Engineer: The target is an ArnR1-like winged helix-turn-helix domain-containing protein from a Candidatus Woesearchaeota archaeon.

Target sequence: MKEAFKATILEFLLKKNCIGGAHTPLDRVKSCIELHSKQDKKEFEQALDELVKENWVISASKRTGKGTDTHLSLNPRTLNQISEYLRTH

Starting nanobody, numbered sequentially: QVQLVESGGGLVQAGGSLRLSCAASGRTESFVYMGWFRQAPGKEREFVAVVAVRSSNTDYAHSVKGRFTISRDNAKNTVYLQMNSLKPEDTAVYYCAVLSRLEDGRYAMYWGQGTQVTVSS

Predicted starting complex, target first:
């Protein structure tokens, strides 16, 4: 289940062209994936944490008019690893 | 079926310029990103530049920002890397790369065979 969320997050960022300096808010990613249960939300957070720790996803805090939001983008340095993962999952 | 053919590499003195080209063929409608990576002897292959096919968003390795420009000719499925103000540290084999979405919904990265760039001091 965690592996499915890793693939879904990566595919979302790929399709939205969020790479390097091109970011999208974490809340948008969460809403588009439609997490339905507490278990889904837990597994999503674990998947995202793993992607950030592996340096496949860049997680950055950005200041907005409403405070600070988390934004996500793909790390172009790791595109090869990301593509291999998505080829097999 | 996807083929990538690089050209434009060579020997150039520090401060000089080169323009690399990568002509892509095969399933070009499925390409999501096109880009350039490089590998110097004894080092890992490293990211240089990428362009998103649909949006034309670009990104660059910090070491090449302001000196290198990636661009794409939409009609020809060709990606270019304009390399200005070249330094000996830029010496490497440069690889064209394409990230493609396969018919079954999976993704694959395709690589060219590489073109040598040598910058002499």
């Amino acid at each position: 289940m965690k592996e499915a969320f890793k693939a879904t997050i990566l595919e979302f960022l790929l399709k939205k062209n969020c790479i390097g300096g091109a970011h999208t808010p974490l809340d948008r990613v969460k809403s588009c994936i439609e997490l339905h249960s507490k278990q889904d939300k837990k597994e999503f957070e674990q998947a995202l944490d793993e992607l950030v720790k592996e340096n496949w996803v860049i997680s950055a805090s950005k200041r907005t008019g409403k405070g600070t939001d988390t934004h996500l983008s793909l790390n172009p340095r790791t595109l090869n690893q990301i593509s291999e993962y998505l080829r097999t999952h | 079926q996807v083929q990538l053919v690089e050209s434009g590499g060579g020997l150039v003195q520090a401060g000089g310029s080169l323009r690399l080209s990568c002509a892509a063929s095969g399933r070009t409608e499925s390409f999501v990103y096109m880009g350039w990576f490089r590998q110097a002897p004894g080092k890992e292959r490293e990211f240089v530049a990428v362009v998103a096919v649909r949006s034309s968003n670009t990104d660059y390795a910090h070491s090449v920002k302001g000196r290198f420009t990636i661009s794409r000719d939409n009609a020809k499925n060709t990606v270019y890397l304009q390399m200005n103000s070249l330094k000996p540290e830029d010496t490497a084999v440069y690889y064209c790369a394409v990230l493609s979405r396969l018919e079954d919904g999976r993704y694959a990265m395709y690589w060219g065979q590489g073109t040598q760039v040598t910058v002499s001091s």

Analyst: All structures and changes in binding here are predictions, not measurements.

Engineer: Binder Arg101 sits near the target's like-charged Lys15, Tyr107 packs against target Glu11, Leu14 and Leu86, and Met109 against target Leu79. Are Arg101Gln, Tyr107Gln and Met109Gln together likely to hurt the interaction?

Analyst: Yes, severely, and no reliable pose emerges. Losing two hydrophobic contacts may outweigh any relief from charge repulsion. The starting design remains the parent sequence.

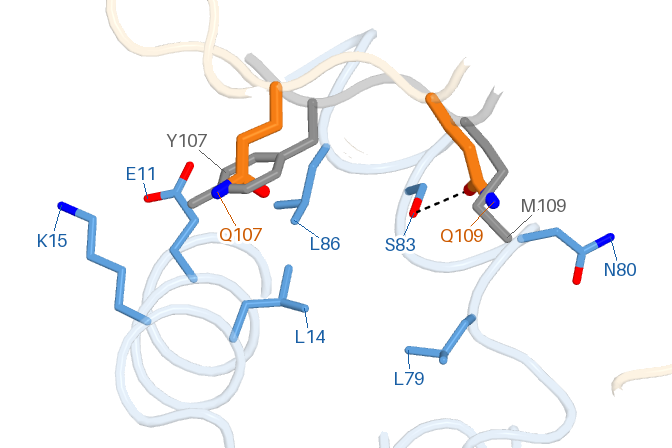
Tyr107Gln and Met109Gln near target Leu14, Leu79 and Leu86, with old side chains gray, new ones orange and target residues blue. Each close-up shows one of several predicted models, with close polar atoms joined by dashes; only those that persist from model to model count as bonds in the text.

Engineer: Binder Tyr33 touches target Leu14 and Ile19, Val50 also touches Ile19, and Met109 meets Leu79. Do Tyr33Thr, Val50Met and Met109Ser impair binding?

Analyst: Yes, predicted binding is badly impaired, with no dependable pose. Threonine and serine probably cover these hydrophobic residues poorly.

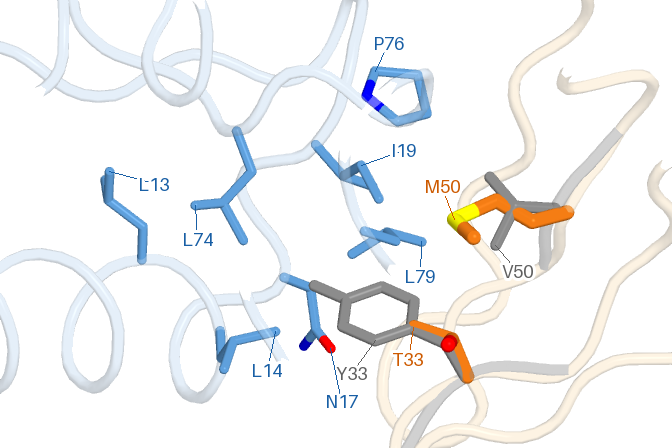
Tyr33Thr and Val50Met, overlaid on the parent pose, near target Leu14 and Ile19.

Engineer: Sort Tyr33Gly, Ala52Thr and Arg101Lys: stronger, weaker or unchanged? The old residues neighbor target Leu14 and Ile19, Asn17, and Lys15, respectively.

Analyst: Weaker, by prediction, and the placement is uncertain. Glycine may leave a hollow where the ring sat, while lysine keeps the positive charge.

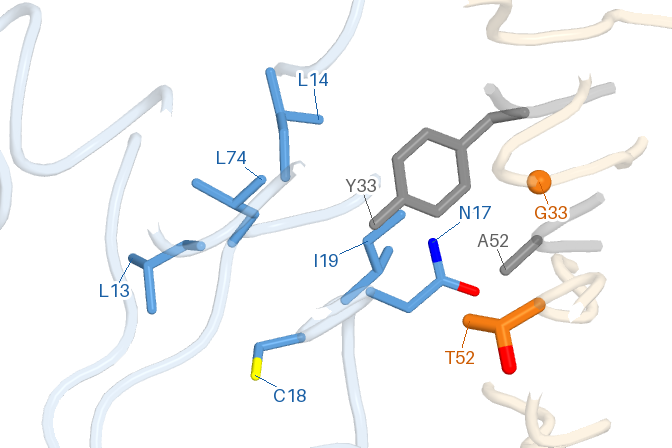
Tyr33Gly and Ala52Thr near target Leu14, Asn17 and Ile19.

Engineer: Binder Ser55 touches target Asn17, Gly105 grazes target Glu11, and Tyr107 covers Glu11, Leu14 and Leu86. Ser55Arg, Gly105Asp and Tyr107Ser: gain, loss or wash?

Analyst: A predicted loss, without a trustworthy pose. Aspartate could repel Glu11, and serine could leave the leucines exposed.

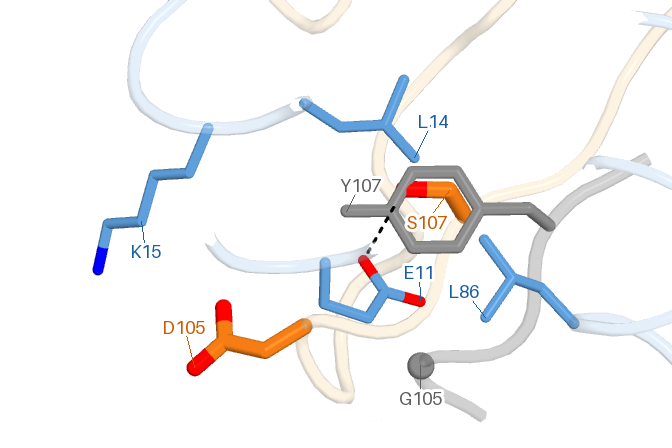
Tyr107Ser and Gly105Asp near target Glu11, Leu14 and Leu86.

Engineer: Binder Ser55 meets target Asn17, Asp59 rests on target Gly20 and Pro76, and Arg106 lies along target Arg87, hydrogen-bonding to its backbone. With Ser55Leu, Asp59Gln and Arg106Tyr, is binding better, worse or the same?

Analyst: Much worse in the prediction, with no settled pose. Tyrosine may be unable to reproduce that backbone bond.

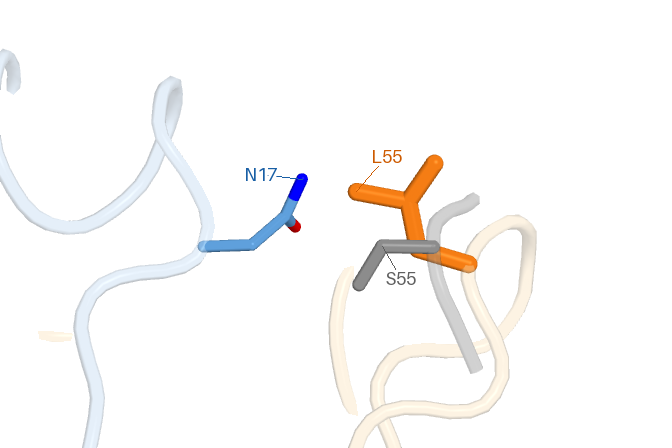
Ser55Leu, overlaid on the parent pose, beside target Asn17.

Engineer: Binder Val32 grazes target Leu14, Asn57 hydrogen-bonds to the target's Asn17 backbone, and Leu99 touches target Leu14 and Ser83. Do Val32Ser, Asn57Pro and Leu99Val make a stronger binder?

Analyst: Yes, predicted stronger, and this becomes the parent sequence. Ser32 still grazes Leu14, Pro57 packs against target Ala22, and Val99 against target Leu79. Binder Ser55 now hydrogen-bonds to Asn17 and Met109 reaches target Asn80, while Tyr107 leaves Glu11. The new nonpolar pairings may improve the fit, though no single mutation can be credited.

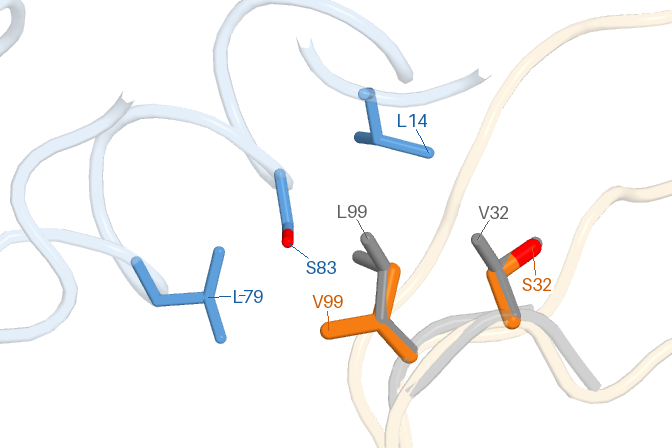
Leu99Val and Val32Ser near target Leu14, Leu79 and Ser83.

Engineer: Binder Tyr33 covers target Leu14 and Ile19 and hydrogen-bonds to the Leu14 backbone. Ala52 meets target Asn17, and Asp59 target Gly20 and Pro76. Would Tyr33Asn, Ala52Glu and Asp59Asn hurt?

Analyst: Yes, a large loss is expected, and the pose is unresolved. Asparagine likely suits the hydrophobic patch poorly, and glutamate may crowd Asn17.

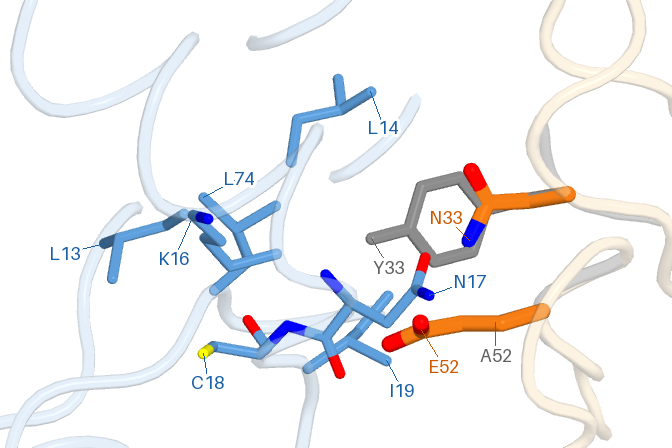
Tyr33Asn and Ala52Glu, overlaid on the parent pose, near target Leu14, Asn17 and Ile19.

Engineer: Binder Val99 contacts target Leu79, Arg106 target Arg87, and Tyr107 target Leu14 and Leu86. Do Val99Thr, Arg106Asn and Tyr107Trp impair binding?

Analyst: Yes, heavily in the model, with no credible pose. Threonine brings a hydroxyl to a hydrophobic contact, and asparagine may fall short of Arg87.

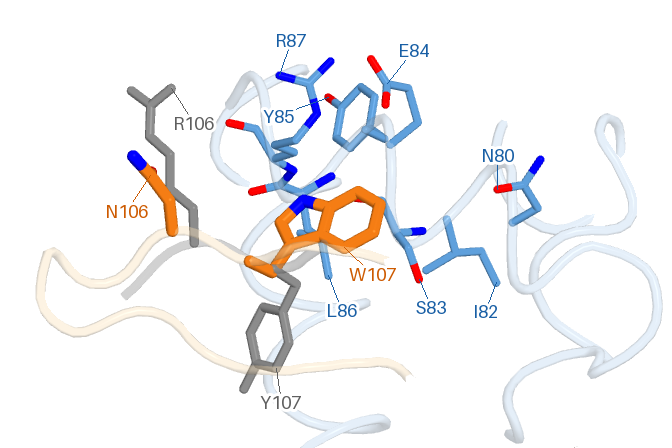
Tyr107Trp and Arg106Asn, overlaid on the parent pose, near target Leu86 and Arg87.

Engineer: Binder Tyr33 and Tyr107 share target Leu14, and Arg54 brushes target Asn17. Where do Tyr33Arg, Arg54Tyr and Tyr107Asn fall: stronger, weaker or unchanged?

Analyst: Far weaker, as modelled, with no reliable placement. Both rings around Leu14 give way to polar groups, which probably undermines the hydrophobic core.

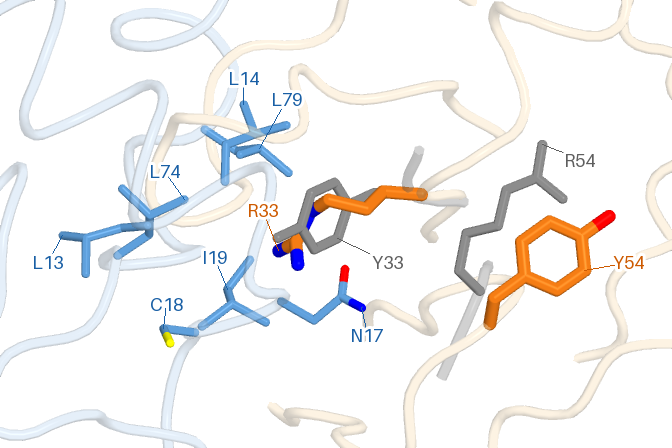
Arg54Tyr and Tyr33Arg, overlaid on the parent pose, near target Leu14, Asn17 and Ile19.

Engineer: Binder Tyr33 covers target Leu14 and Ile19, Pro57 meets target Ala22, and Ala108 skims target Ser83 and Arg87. Tyr33Val, Pro57Phe and Ala108Tyr: gain, loss or wash?

Analyst: A large predicted loss, with the pose in doubt. Valine may be too small, or the added rings too bulky.

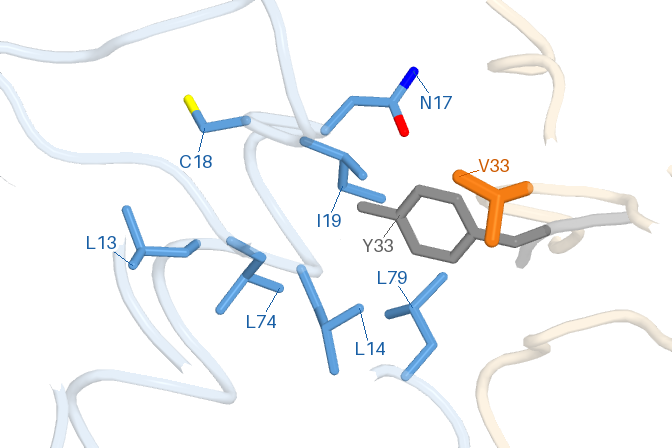
Tyr33Val near target Leu14 and Ile19.

Engineer: Binder Asp59 touches target Gly20 and Pro76, Arg106 bonds to the target's Arg87 backbone, and Tyr107 covers target Leu14 and Leu86. How do Asp59Val, Arg106Lys and Tyr107Trp compare with the parent sequence?

Analyst: About the same by prediction, so they aren't kept. Val59 touches target Ile19 and Gly20. Lys106 loses the bond but contacts target Arg87 and His89. Trp107 keeps both leucines, reaches target Lys15 and hydrogen-bonds to target Glu11. Binder Arg101 gains a salt bridge to Glu11, while Val50 loses Ile19. Gains and losses seem to cancel, and tryptophan at 107 can evidently fit.

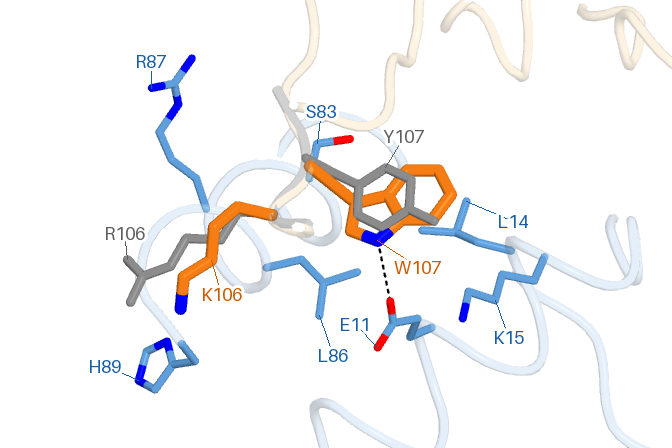
Tyr107Trp and Arg106Lys near target Glu11, Leu14, Arg87 and His89.

Engineer: Binder Ala52, Val99 and Arg106 touch target Asn17, Leu79 and Arg87, respectively. Do Ala52Leu, Val99Asn and Arg106Asp make a stronger binder?

Analyst: No, a far weaker one is predicted, with no firm pose. Aspartate could attract Arg87, but cannot donate the backbone hydrogen bond, and asparagine probably suits Leu79 poorly.

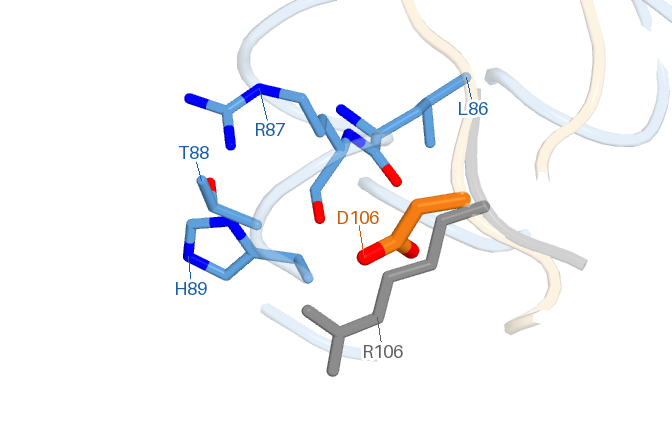
Arg106Asp, overlaid on the parent pose, near target Arg87.

Engineer: Binder Tyr33 contacts target Leu14 and Ile19, Arg106 target Arg87, and Tyr107 target Leu14 and Leu86. Are Tyr33Phe, Arg106Thr and Tyr107Lys likely to hurt?

Analyst: Yes, greatly, and the model finds no convincing pose. Phenylalanine keeps the ring, so shortening 106 and putting a charge against the leucines are likelier causes.

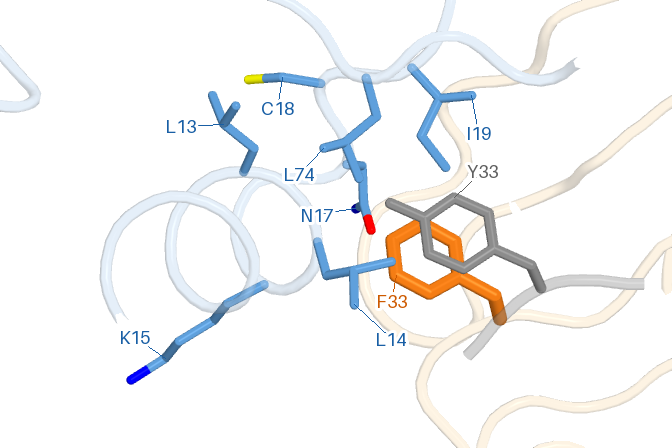
Tyr33Phe near target Leu14 and Ile19.

Engineer: Binder Ser55 hydrogen-bonds to target Asn17, Val99 packs against target Leu79, and Arg106 bonds to the target's Arg87 backbone. Do Ser55Ala, Val99Leu and Arg106Lys impair binding?

Analyst: Yes, predicted binding drops. Lys106 keeps the backbone bond here, but Ala55 touches Asn17 without bonding, and Leu99 only skims target Leu14, Leu79 and Ser83. The missing hydroxyl and looser packing are plausible causes.

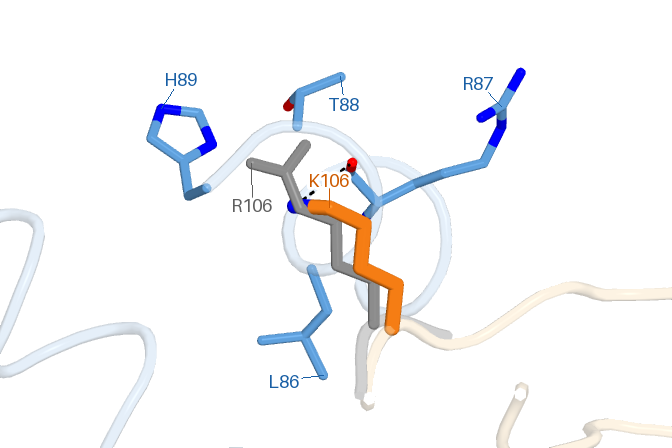
Arg106Lys near target Arg87.

Engineer: Binder Ser32 grazes target Leu14, Tyr33 bonds to that residue's backbone and covers it and Ile19, and Arg101 has no stable contact. Sort Ser32Val, Tyr33Phe and Arg101Gln: stronger, weaker or unchanged?

Analyst: Much stronger in the prediction, making this the parent sequence. The restored Val32 packs against Leu14. Phe33 gives up the hydrogen bond but contacts target Leu14, Asn17, Ile19 and Leu74, while Gln101 makes no lasting contact. Fuller hydrophobic burial may explain the gain, though the mutations aren't separated.

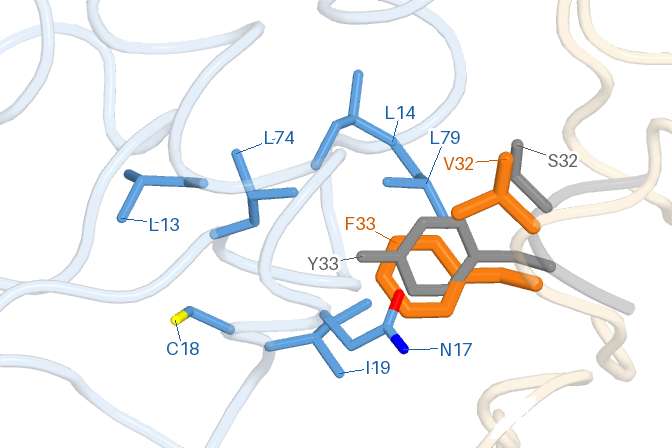
Tyr33Phe and Ser32Val near target Leu14, Ile19 and Leu74.

Engineer: Binder Phe33 fills that patch, Ser55 bonds to target Asn17, and Tyr107 covers target Leu14 and Leu86. Phe33Leu, Ser55Val and Tyr107Phe: gain, loss or wash?

Analyst: A large computed loss. Leu33 touches target Leu14, Ile19 and Leu79 but misses Asn17 and Leu74. Val55 meets Asn17 without bonding, and binder Val99 loses Leu79. Phe107 adds target Glu11, Lys15 and a backbone-to-backbone bond with Arg87, which apparently cannot compensate.

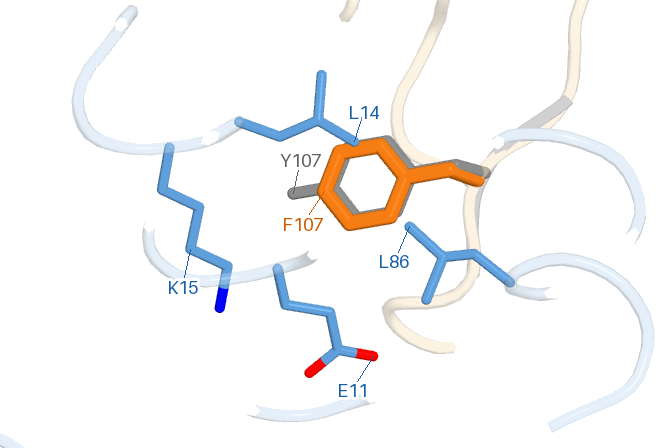
Tyr107Phe near target Glu11, Leu14, Lys15 and Leu86.

Engineer: Binder Val99 meets target Leu79, Tyr107 target Leu14 and Leu86, and Ala108 brushes target Ser83 and Arg87. Are Val99Trp, Tyr107Met and Ala108Tyr better, worse or the same?

Analyst: Far worse, as predicted, with no secure pose. Large rings at 99 and 108 may crowd the target's helix.

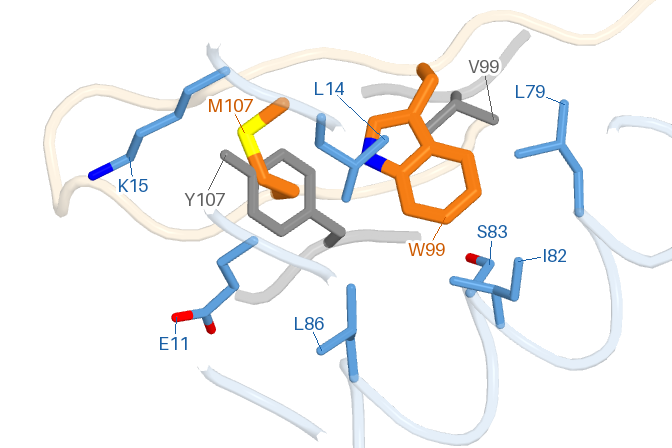
Tyr107Met and Val99Trp near target Leu14, Leu79 and Leu86.

Engineer: Binder Phe33 contacts target Leu14, Asn17, Ile19 and Leu74, Asp59 target Gly20 and Pro76, and Tyr107 target Leu14 and Leu86. Do Phe33Thr, Asp59Gly and Tyr107Pro make a stronger binder?

Analyst: No, it is modelled as far weaker, with no clear pose. Removing both rings likely uncovers Leu14, and proline may distort CDR3.

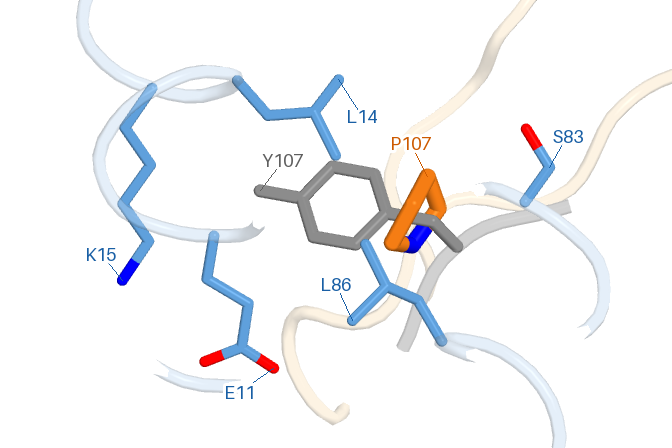
Tyr107Pro, overlaid on the parent pose, near target Leu14 and Leu86.

Engineer: Which design is best overall?

Analyst: The one carrying Tyr33Phe, Asn57Pro, Leu99Val and Arg101Gln. It is predicted to bind far better than the start, with a confidently modelled interface.

Final sequence: QVQLVESGGGLVQAGGSLRLSCAASGRTESFVFMGWFRQAPGKEREFVAVVAVRSSPTDYAHSVKGRFTISRDNAKNTVYLQMNSLKPEDTAVYYCAVVSQLEDGRYAMYWGQGTQVTVSS

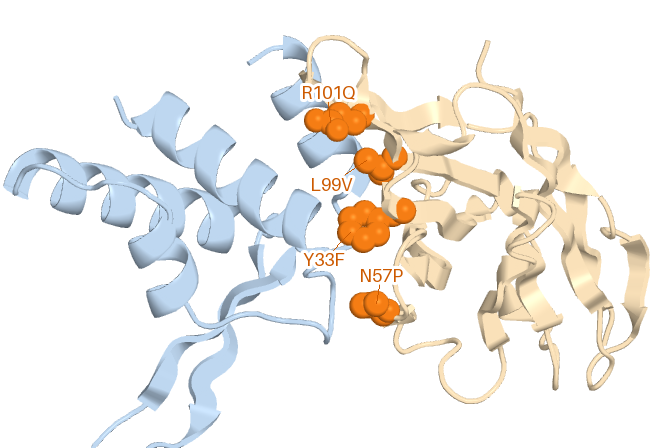
The final complex, target pale blue and binder pale orange, with side chains that differ from the start as orange spheres.

Engineer: What does this target want from a binder?

Analyst: The predictions favor hydrophobic cover around target Leu14, with binder Val32 alongside, Phe33 extending to Ile19 and Leu74, and an aromatic ring at 107, tyrosine in the best design, reaching Leu86. Binder Val99 and Met109 cover target Leu79, Pro57 meets Ala22, and Phe47, Val50 and Asp59 surround Pro76. At the edges, they favor a small hydrogen-bonding residue at 55 for target Asn17 and a long donor at 106 for the Arg87 backbone.

They disfavor losing the ring at 33 or 107, polar residues at 99 or 109, short ones at 106, and added bulk at 52, 99 or 108. Every step combines mutations, so these preferences are inferred from combinations.